Student: This site has a tryptophan on one of its strands. The target is ribosomal protein uL24 from a Chloroflexota bacterium: MSNKMKLNDNVWVIAGKDIGKKGQIISIDLNKNKALVSGVNIIKRHQAPRSQSDPGGIIEKEAFIHCSNLKVICPSCDSPTRVGFRLLNDGKRARYCKIQKCNEVID

The starting minibinder is: SEESKEKIIDKIIEILEEIIDAIDDEDSEELYEMLERVKKERNIELMQALIAKIMKGDYDDGDELQVKLLDLVYELYNN

This is the structural model for those sequences.
């Protein structure tokens, strides 16, 4: 299973109704290839009353957005990038920025 | 303002043309056709589709033009 995106990644929306927005990944559904991105794809829900102290109302929450509509923002060059993988000296895999002038490891 | 939005759309179109000019393969013909329709119709949905096609394609090593493009799209929708 190849996973280019991780929790807490900064991503840029490159397609769909939220194109141009940026945010941090707060949840990932790897099986459906969808993510929740902070501040992106905000929807309104009418929350029913649950008790006398919680009368409900309209709340705003992030809804899932397909990962194909996102690119990771490289922290070194601040550009939307396709992520590659390379082996580190200790044998662990690290993501790296595929932009030629950058090629930095992404945390 | 309406004048601000028209200026932003013009800038987006200029950047799109610059990106497409740098693509040196057969896919560029389809991209130019889409761009000409965007210029003629000024259709925001078509412009967004062209942007998505470029951003999802394997055309570019990344960079300053794509950043400028996405920043302008954000500005267009959020003022």
């Amino acid at each position: 299973m190849s996973n280019k995106m991780k929790l807490n990644d900064n991503v840029w929306v490159i397609a769909g109704k939220d194109i141009g927005k940026k945010g941090q990944i707060i949840s990932i559904d790897l099986n459906k290839n969808k993510a929740l991105v902070s501040g992106v794809n905000i929807i309104k829900r009418h929350q029913a009353p649950r008790s006398q102290s919680d009368p409900g109302g309209i709340i705003e929450k992030e809804a899932f957005i397909h990962c194909s509509n996102l690119k990771v923002i490289c922290p070194s060059c601040d550009s939307p990038t396709r992520v590659g993988f390379r082996l580190l000296n200790d044998g662990k895999r690290a993501r790296y920025c595929k932009i030629q002038k950058c090629n930095e490891v992404i945390d | 303002s309406e004048e601000s939005k028209e200026k932003i759309i013009d800038k987006i179109i200029e950047i799109l043309e610059e990106i497409i000019d740098a693509i040196d393969d057969e896919d560029s013909e389809e991209l130019y056709e889409m761009l000409e329709r965007v210029k003629k119709e000024r259709n925001i949905e078509l412009m967004q589709a062209l942007i998505a096609k470029i951003m999802k394609g394997d055309y570019d090593d990344g960079d300053e033009l794509q950043v400028k493009l996405l920043d302008l799209v954000y500005e267009l929708y959020n003022n």

What meets that tryptophan?

Tutor: Binder V67, L70 and D71, all on helix 4, rest against target W12. Every structure and outcome here is computed, not measured.

Student: The first candidate has Q48->R, where helix 3 grazes target G16 and I19, and Y74->N, where helix 4 lies against target G20 and K21. Predicted gain, loss, or no real change?

Tutor: A large gain, making it the best design so far. R48 hydrogen-bonds to the target's K17 backbone and leans on I19, which binder Y77 now also reaches. N74 keeps only target G20. Arginine's reach may help, but the mutations share the credit.

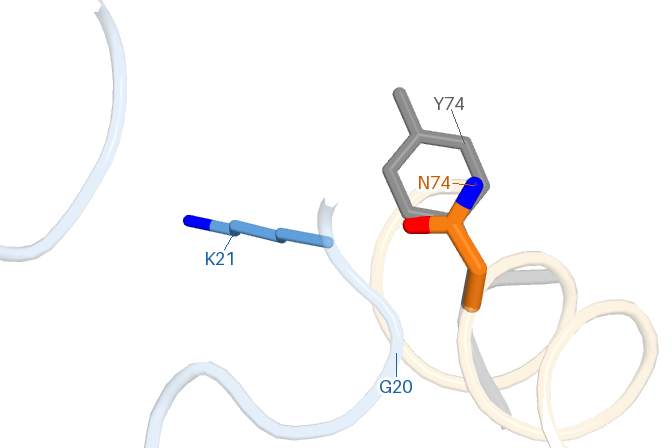
Y74->N by target G20 and K21, with the old side chain gray, the new orange and the target blue. Only one of the repeated predictions is pictured each time, with dashes for its possible hydrogen bonds; the discussion ignores those that don't recur across predictions.

Student: E18->K changes a residue without steady target contact, and D63->A one touching target I99. Is the modelled partner weaker or stronger?

Tutor: Stronger, it appears, so both stay. K18 remains off the interface and A63 keeps target I99. An uncharged methyl plausibly suits that hydrophobic neighbor.

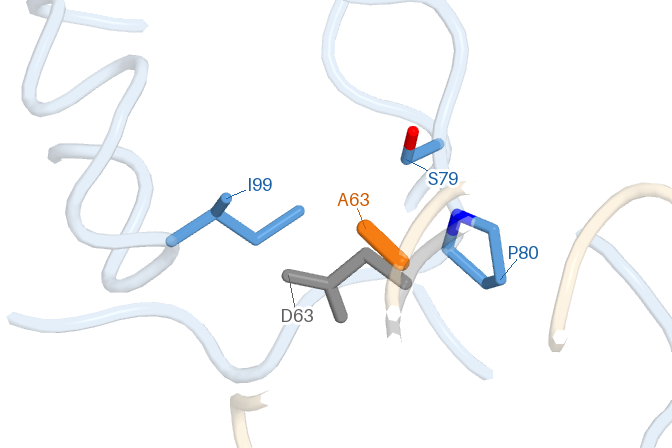
D63->A near target S79, P80 and I99.

Student: L16->M is off the interface, A52->G alters a contact with target A15, and D71->E one with W12. Does the prediction say better, worse or tie?

Tutor: Tie, so none is kept. G52 only skims the target, E71 retains target W12, and binder D60 loses a salt bridge to target R82. Binder L70 gains target I14, perhaps compensating.

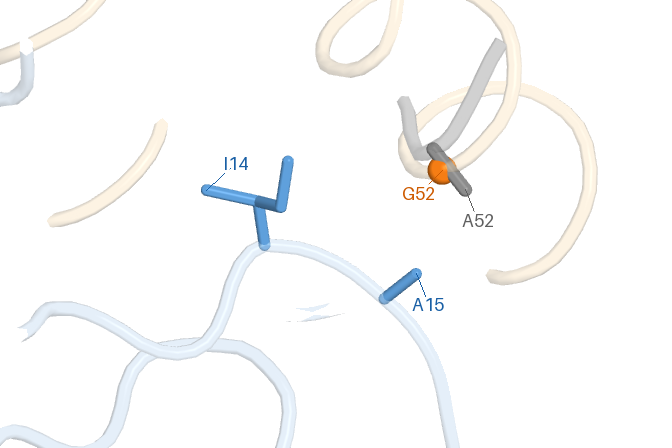
A52->G beside target I14 and A15.

Student: Take A52->G again, over target A15, with E2->K and I15->T, both off the interface. Is it predicted to bind more strongly?

Tutor: No, far more weakly. G52 again makes little contact, and binder N78 loses target I19 and K21. Since glycine also appeared in a tie, I suspect the helix 1 mutations or the combination.

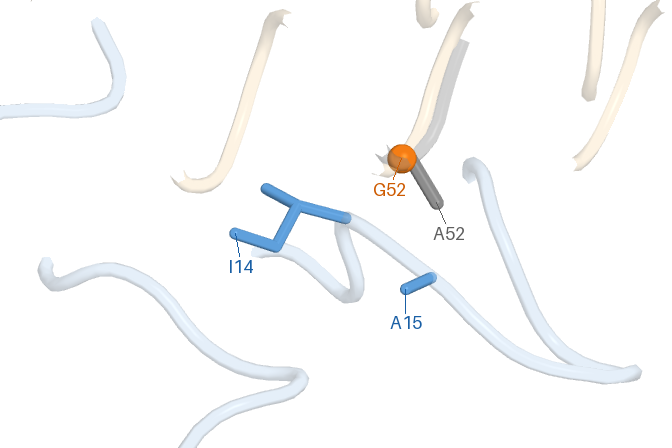
A52->G with target I14 and A15.

Student: Say we make V67->I, against target W12 and S79, plus the noncontacting S4->E and L31->F. What change is expected?

Tutor: A large loss. I67 keeps both neighbors, while binder A63 leaves target I99. These contacts hardly explain it.

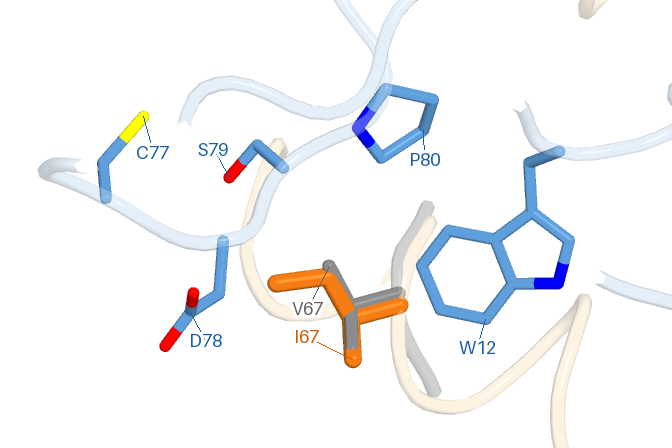
V67->I near target W12, S79 and P80.

Student: D60->H replaces that salt-bridge partner of target R82, and L70->N a leucine against target W12 and P80. Weaker or stronger in prediction?

Tutor: Much weaker, with no reliable placement on the target. The tied candidate also lacked that bridge, so a polar amide against two rings seems the likelier problem.

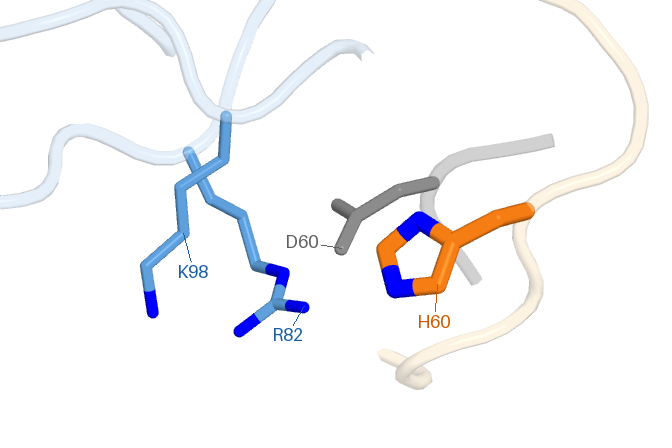
D60->H near target R82 and K98, overlaid on the earlier pose.

Student: M55 touches target I14 and hydrogen-bonds through its backbone to K71; D58 salt-bridges target R82. How would you tag the prediction for M55->L with D58->Q?

Tutor: Far worse. L55 preserves both interactions, but neutral Q58 lies against target R82 without the bridge. Losing the charge probably matters.

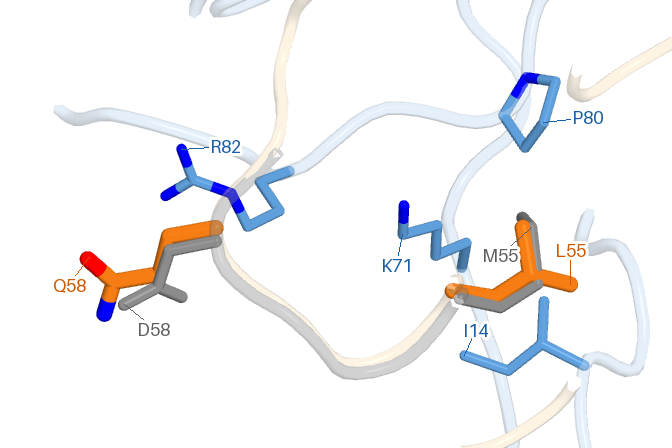
M55->L and D58->Q among target I14, K71 and R82.

Student: Y32->K is away from the target, G57->K is at a light contact with target R82, and V67->I is at target W12 and S79. A stronger binder, as modelled?

Tutor: Yes, and all three carry forward. I67 keeps its neighbors, K57 brushes target K71, and binder K56 gains a backbone hydrogen bond to target R82, although D60's bridge goes. Isoleucine has now appeared in a loss and a gain, so its companions probably matter.

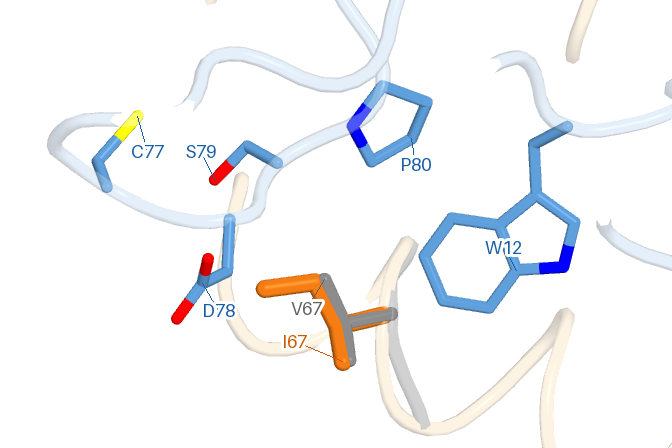
V67->I beside target W12, S79 and P80.

Student: K56 hydrogen-bonds to target N69 and R82, D61 grazes target Q100, and N78 meets target K21 and the I19 backbone. With K56->W, D61->Y and N78->E, is a gain or loss predicted?

Tutor: A large loss, and the docking becomes uncertain. Tryptophan may crowd the site, and glutamate lacks asparagine's side-chain hydrogen-bond donor.

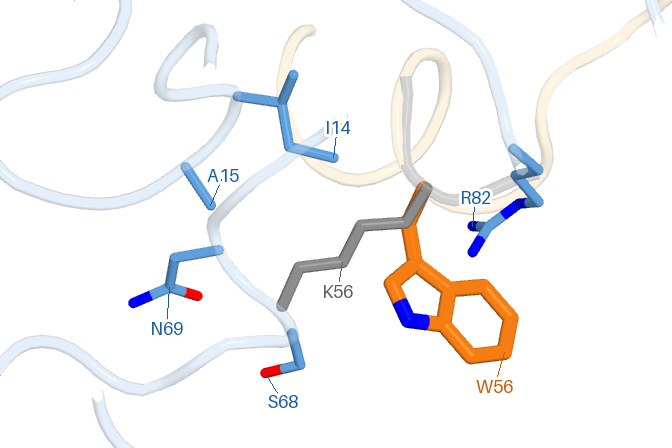
K56->W near target S68, N69 and R82.

Student: Consider I51->R at target I19, D58->E at the bridge to R82, and D61->E near Q100. A weaker or stronger predicted partner?

Tutor: Far weaker, without a dependable pose. Both acids keep their charge, so I suspect arginine against hydrophobic target I19, though acid length could matter too.

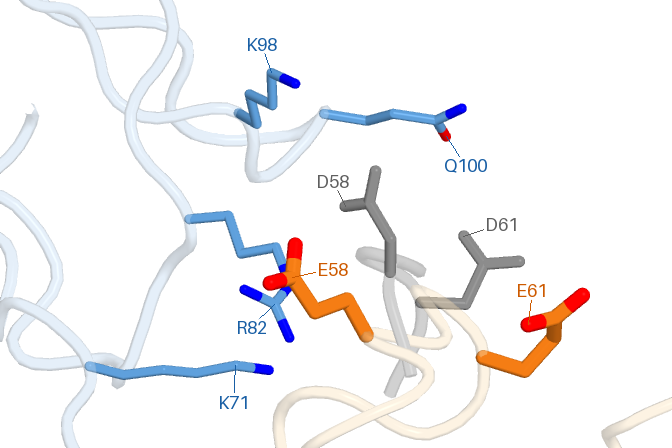
D58->E and D61->E near target R82 and Q100, overlaid on the earlier pose.

Student: D58->K reverses the charge facing target R82, and D60->S changes a residue now against target Q100. Is the computed verdict better, worse or tie?

Tutor: Worse. K58 hardly reaches target R82 and S60 loses steady contact. Binder D61 picks up target K71 and R82, perhaps softening the loss.

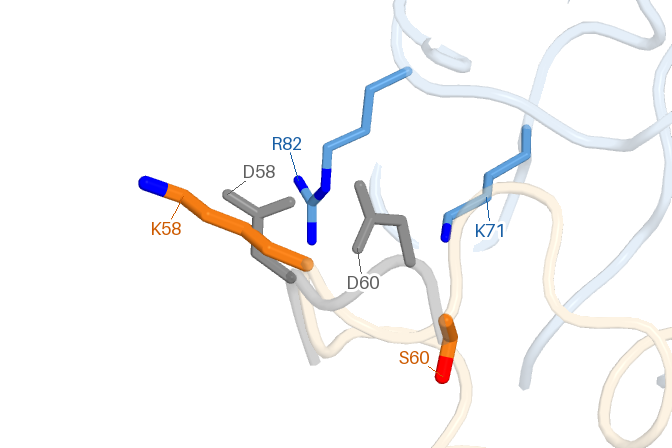
D58->K and D60->S near target K71 and R82, with the old binder overlaid on the new pose.

Student: I51->V, A52->P and I67->E alter contacts with target I19, A15, and W12 plus S79, respectively. Is stronger binding expected?

Tutor: No, much weaker. V51 and P52 keep their neighbors, and E67 trades target S79 for P80. Proline may strain helix 3, and a charge may sit poorly between rings.

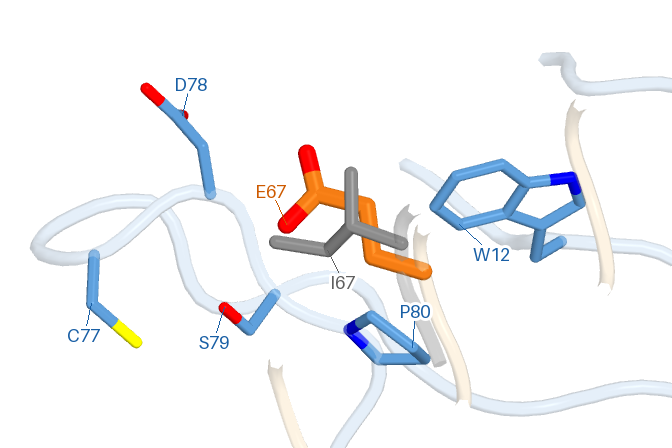
I67->E near target W12, S79 and P80.

Student: Suppose we combine D61->E, by target Q100, with V73->E, on target I19. Any predicted gain or loss?

Tutor: A large loss, with no trustworthy pose. Burying a carboxylate against isoleucine is a plausible cause, although E61 is not cleared.

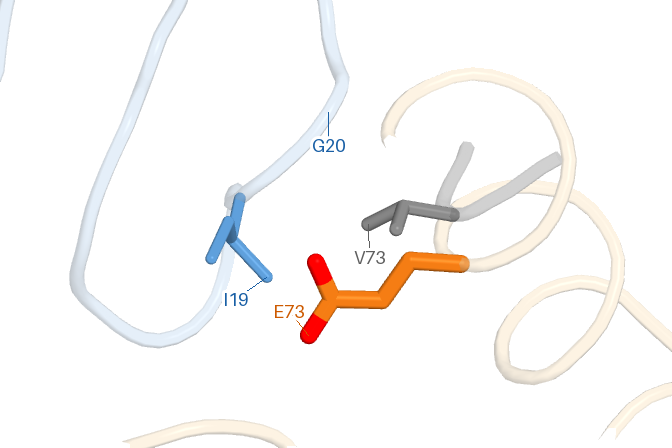
V73->E beside target I19 and G20.

Student: What about A52->L at target A15, D58->T at the R82 bridge, and D61->N near Q100? Weaker or stronger, as computed?

Tutor: Far weaker, and its placement is unresolved. Leucine may overfill alanine's space, and threonine cannot form a salt bridge.

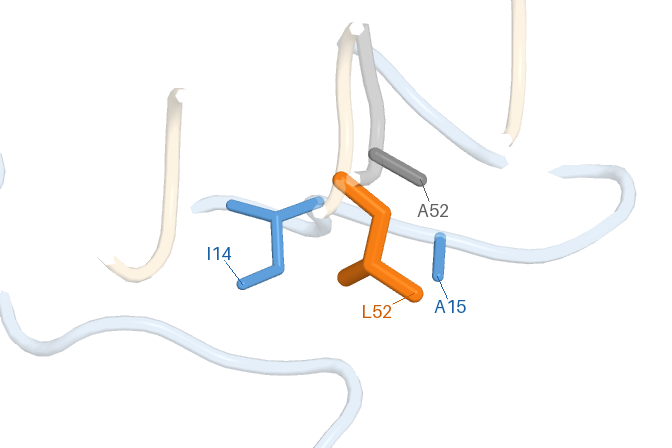
A52->L beside target I14 and A15.

Student: I67 touches target W12 and S79, L70 touches target W12 and P80, and Y77 touches target I19. Which predicted tag fits I67->T, L70->Q and Y77->H?

Tutor: Far worse, again without convincing docking. All three become more polar, probably weakening helix 4's hydrophobic face.

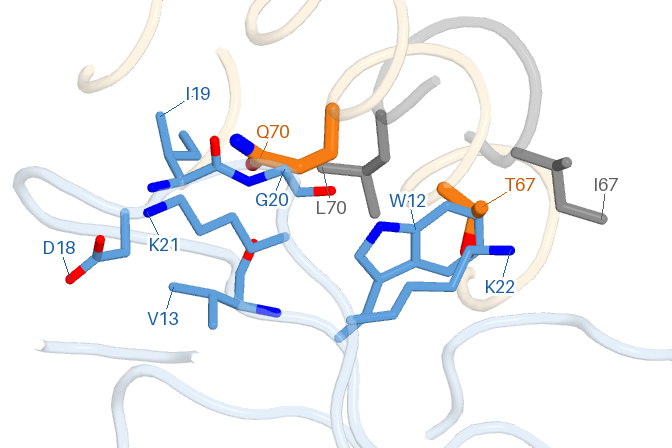
L70->Q and I67->T near target W12 and I19, overlaid on the earlier pose.

Student: K56->R changes the partner of target N69 and R82, and I67->Y that of target W12 and S79. Does modelled binding strengthen?

Tutor: No, it weakens greatly. R56 adds a hydrogen bond to the target's S68 backbone, but Y67 loses target S79 and binder D71 leaves target W12. The bulky ring may disrupt the fit.

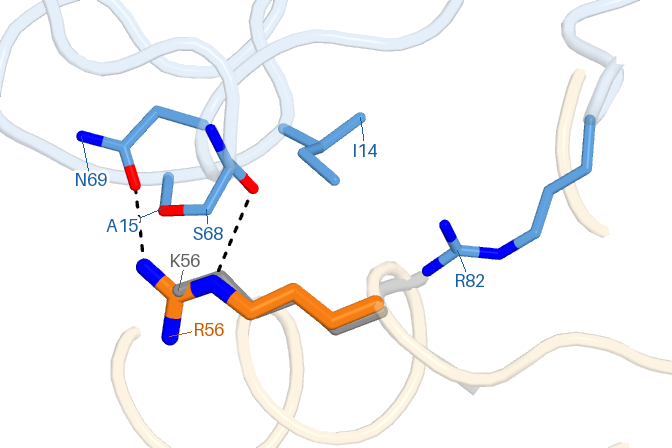
K56->R near target S68, N69 and R82.

Student: R48 now hydrogen-bonds to the target's G16 backbone, D60 touches target Q100, and I67 target W12 and S79. Do R48->Q, D60->N and I67->V predict gain or loss?

Tutor: A large loss. Q48 touches target I19 without that bond, N60 moves to target K98, and V67 keeps its neighbors. Binder N78 loses its contacts, so arginine may help seat this edge.

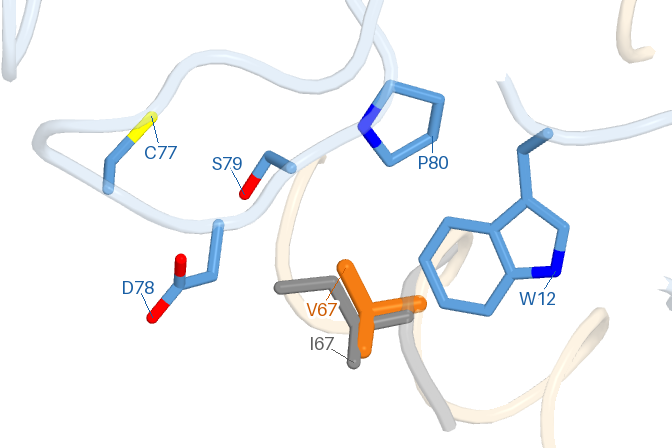
I67->V near target W12, S79 and P80.

Student: R48->L replaces that same partner of target G16, while D60->W and D61->Y replace acids by target Q100. Weaker or stronger in prediction?

Tutor: Much weaker. L48 just brushes target I19, neither aromatic makes steady contact, and binder N78 detaches again. This also fits a role for arginine, without isolating it.

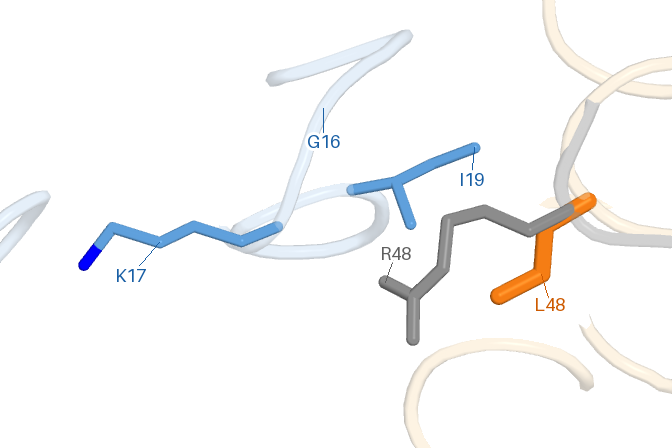
R48->L near target G16, K17 and I19.

Student: E64->S changes a residue currently without steady contact, D71->E one on target W12, and V73->A one on target I19. Is the prediction better, worse or tie?

Tutor: Better, so all three stay. E71 keeps target W12, and A73 only skims I19. Binder R48, Y59 and L70 gain target I19, I99 and I14, respectively, while binder K56 loses target N69 and A63 loses I99. Alanine may let the helices settle differently, without adding the charge E73 did.

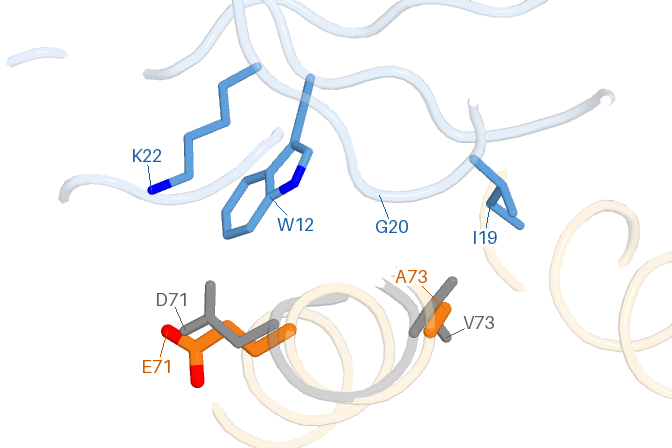
D71->E and V73->A near target W12, I19 and G20.

Student: Which design comes out on top?

Tutor: That last one, predicted to be far better than the start, with a confidently modelled interface: SEESKEKIIDKIIEILEKIIDAIDDEDSEELKEMLERVKKERNIELMRALIAKIMKKDYDDGASLQIKLLELANELYNN

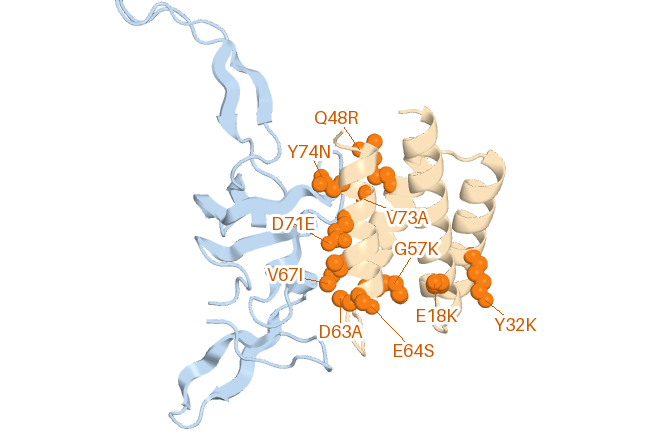
The final complex, with target pale blue, binder pale orange and mutated side chains as orange spheres.

Student: So what does this target want?

Tutor: The predictions favor medium-sized hydrophobic side chains, binder I67 and L70, against target W12, with E71 alongside. Binder M55 covers target I14, small A52 fits target A15, and binder R48, I51 and Y77 surround target I19. They also favor binder D58 paired with target R82, and binder N78 hydrogen-bonding to the target's I19 backbone.

They disfavor charges at binder 51, 67 and 73, polar groups at 70, bulk at 52 and 67, proline in helix 3, and replacing R48 or D58. Because mutations always come in groups, each of these preferences remains an inference.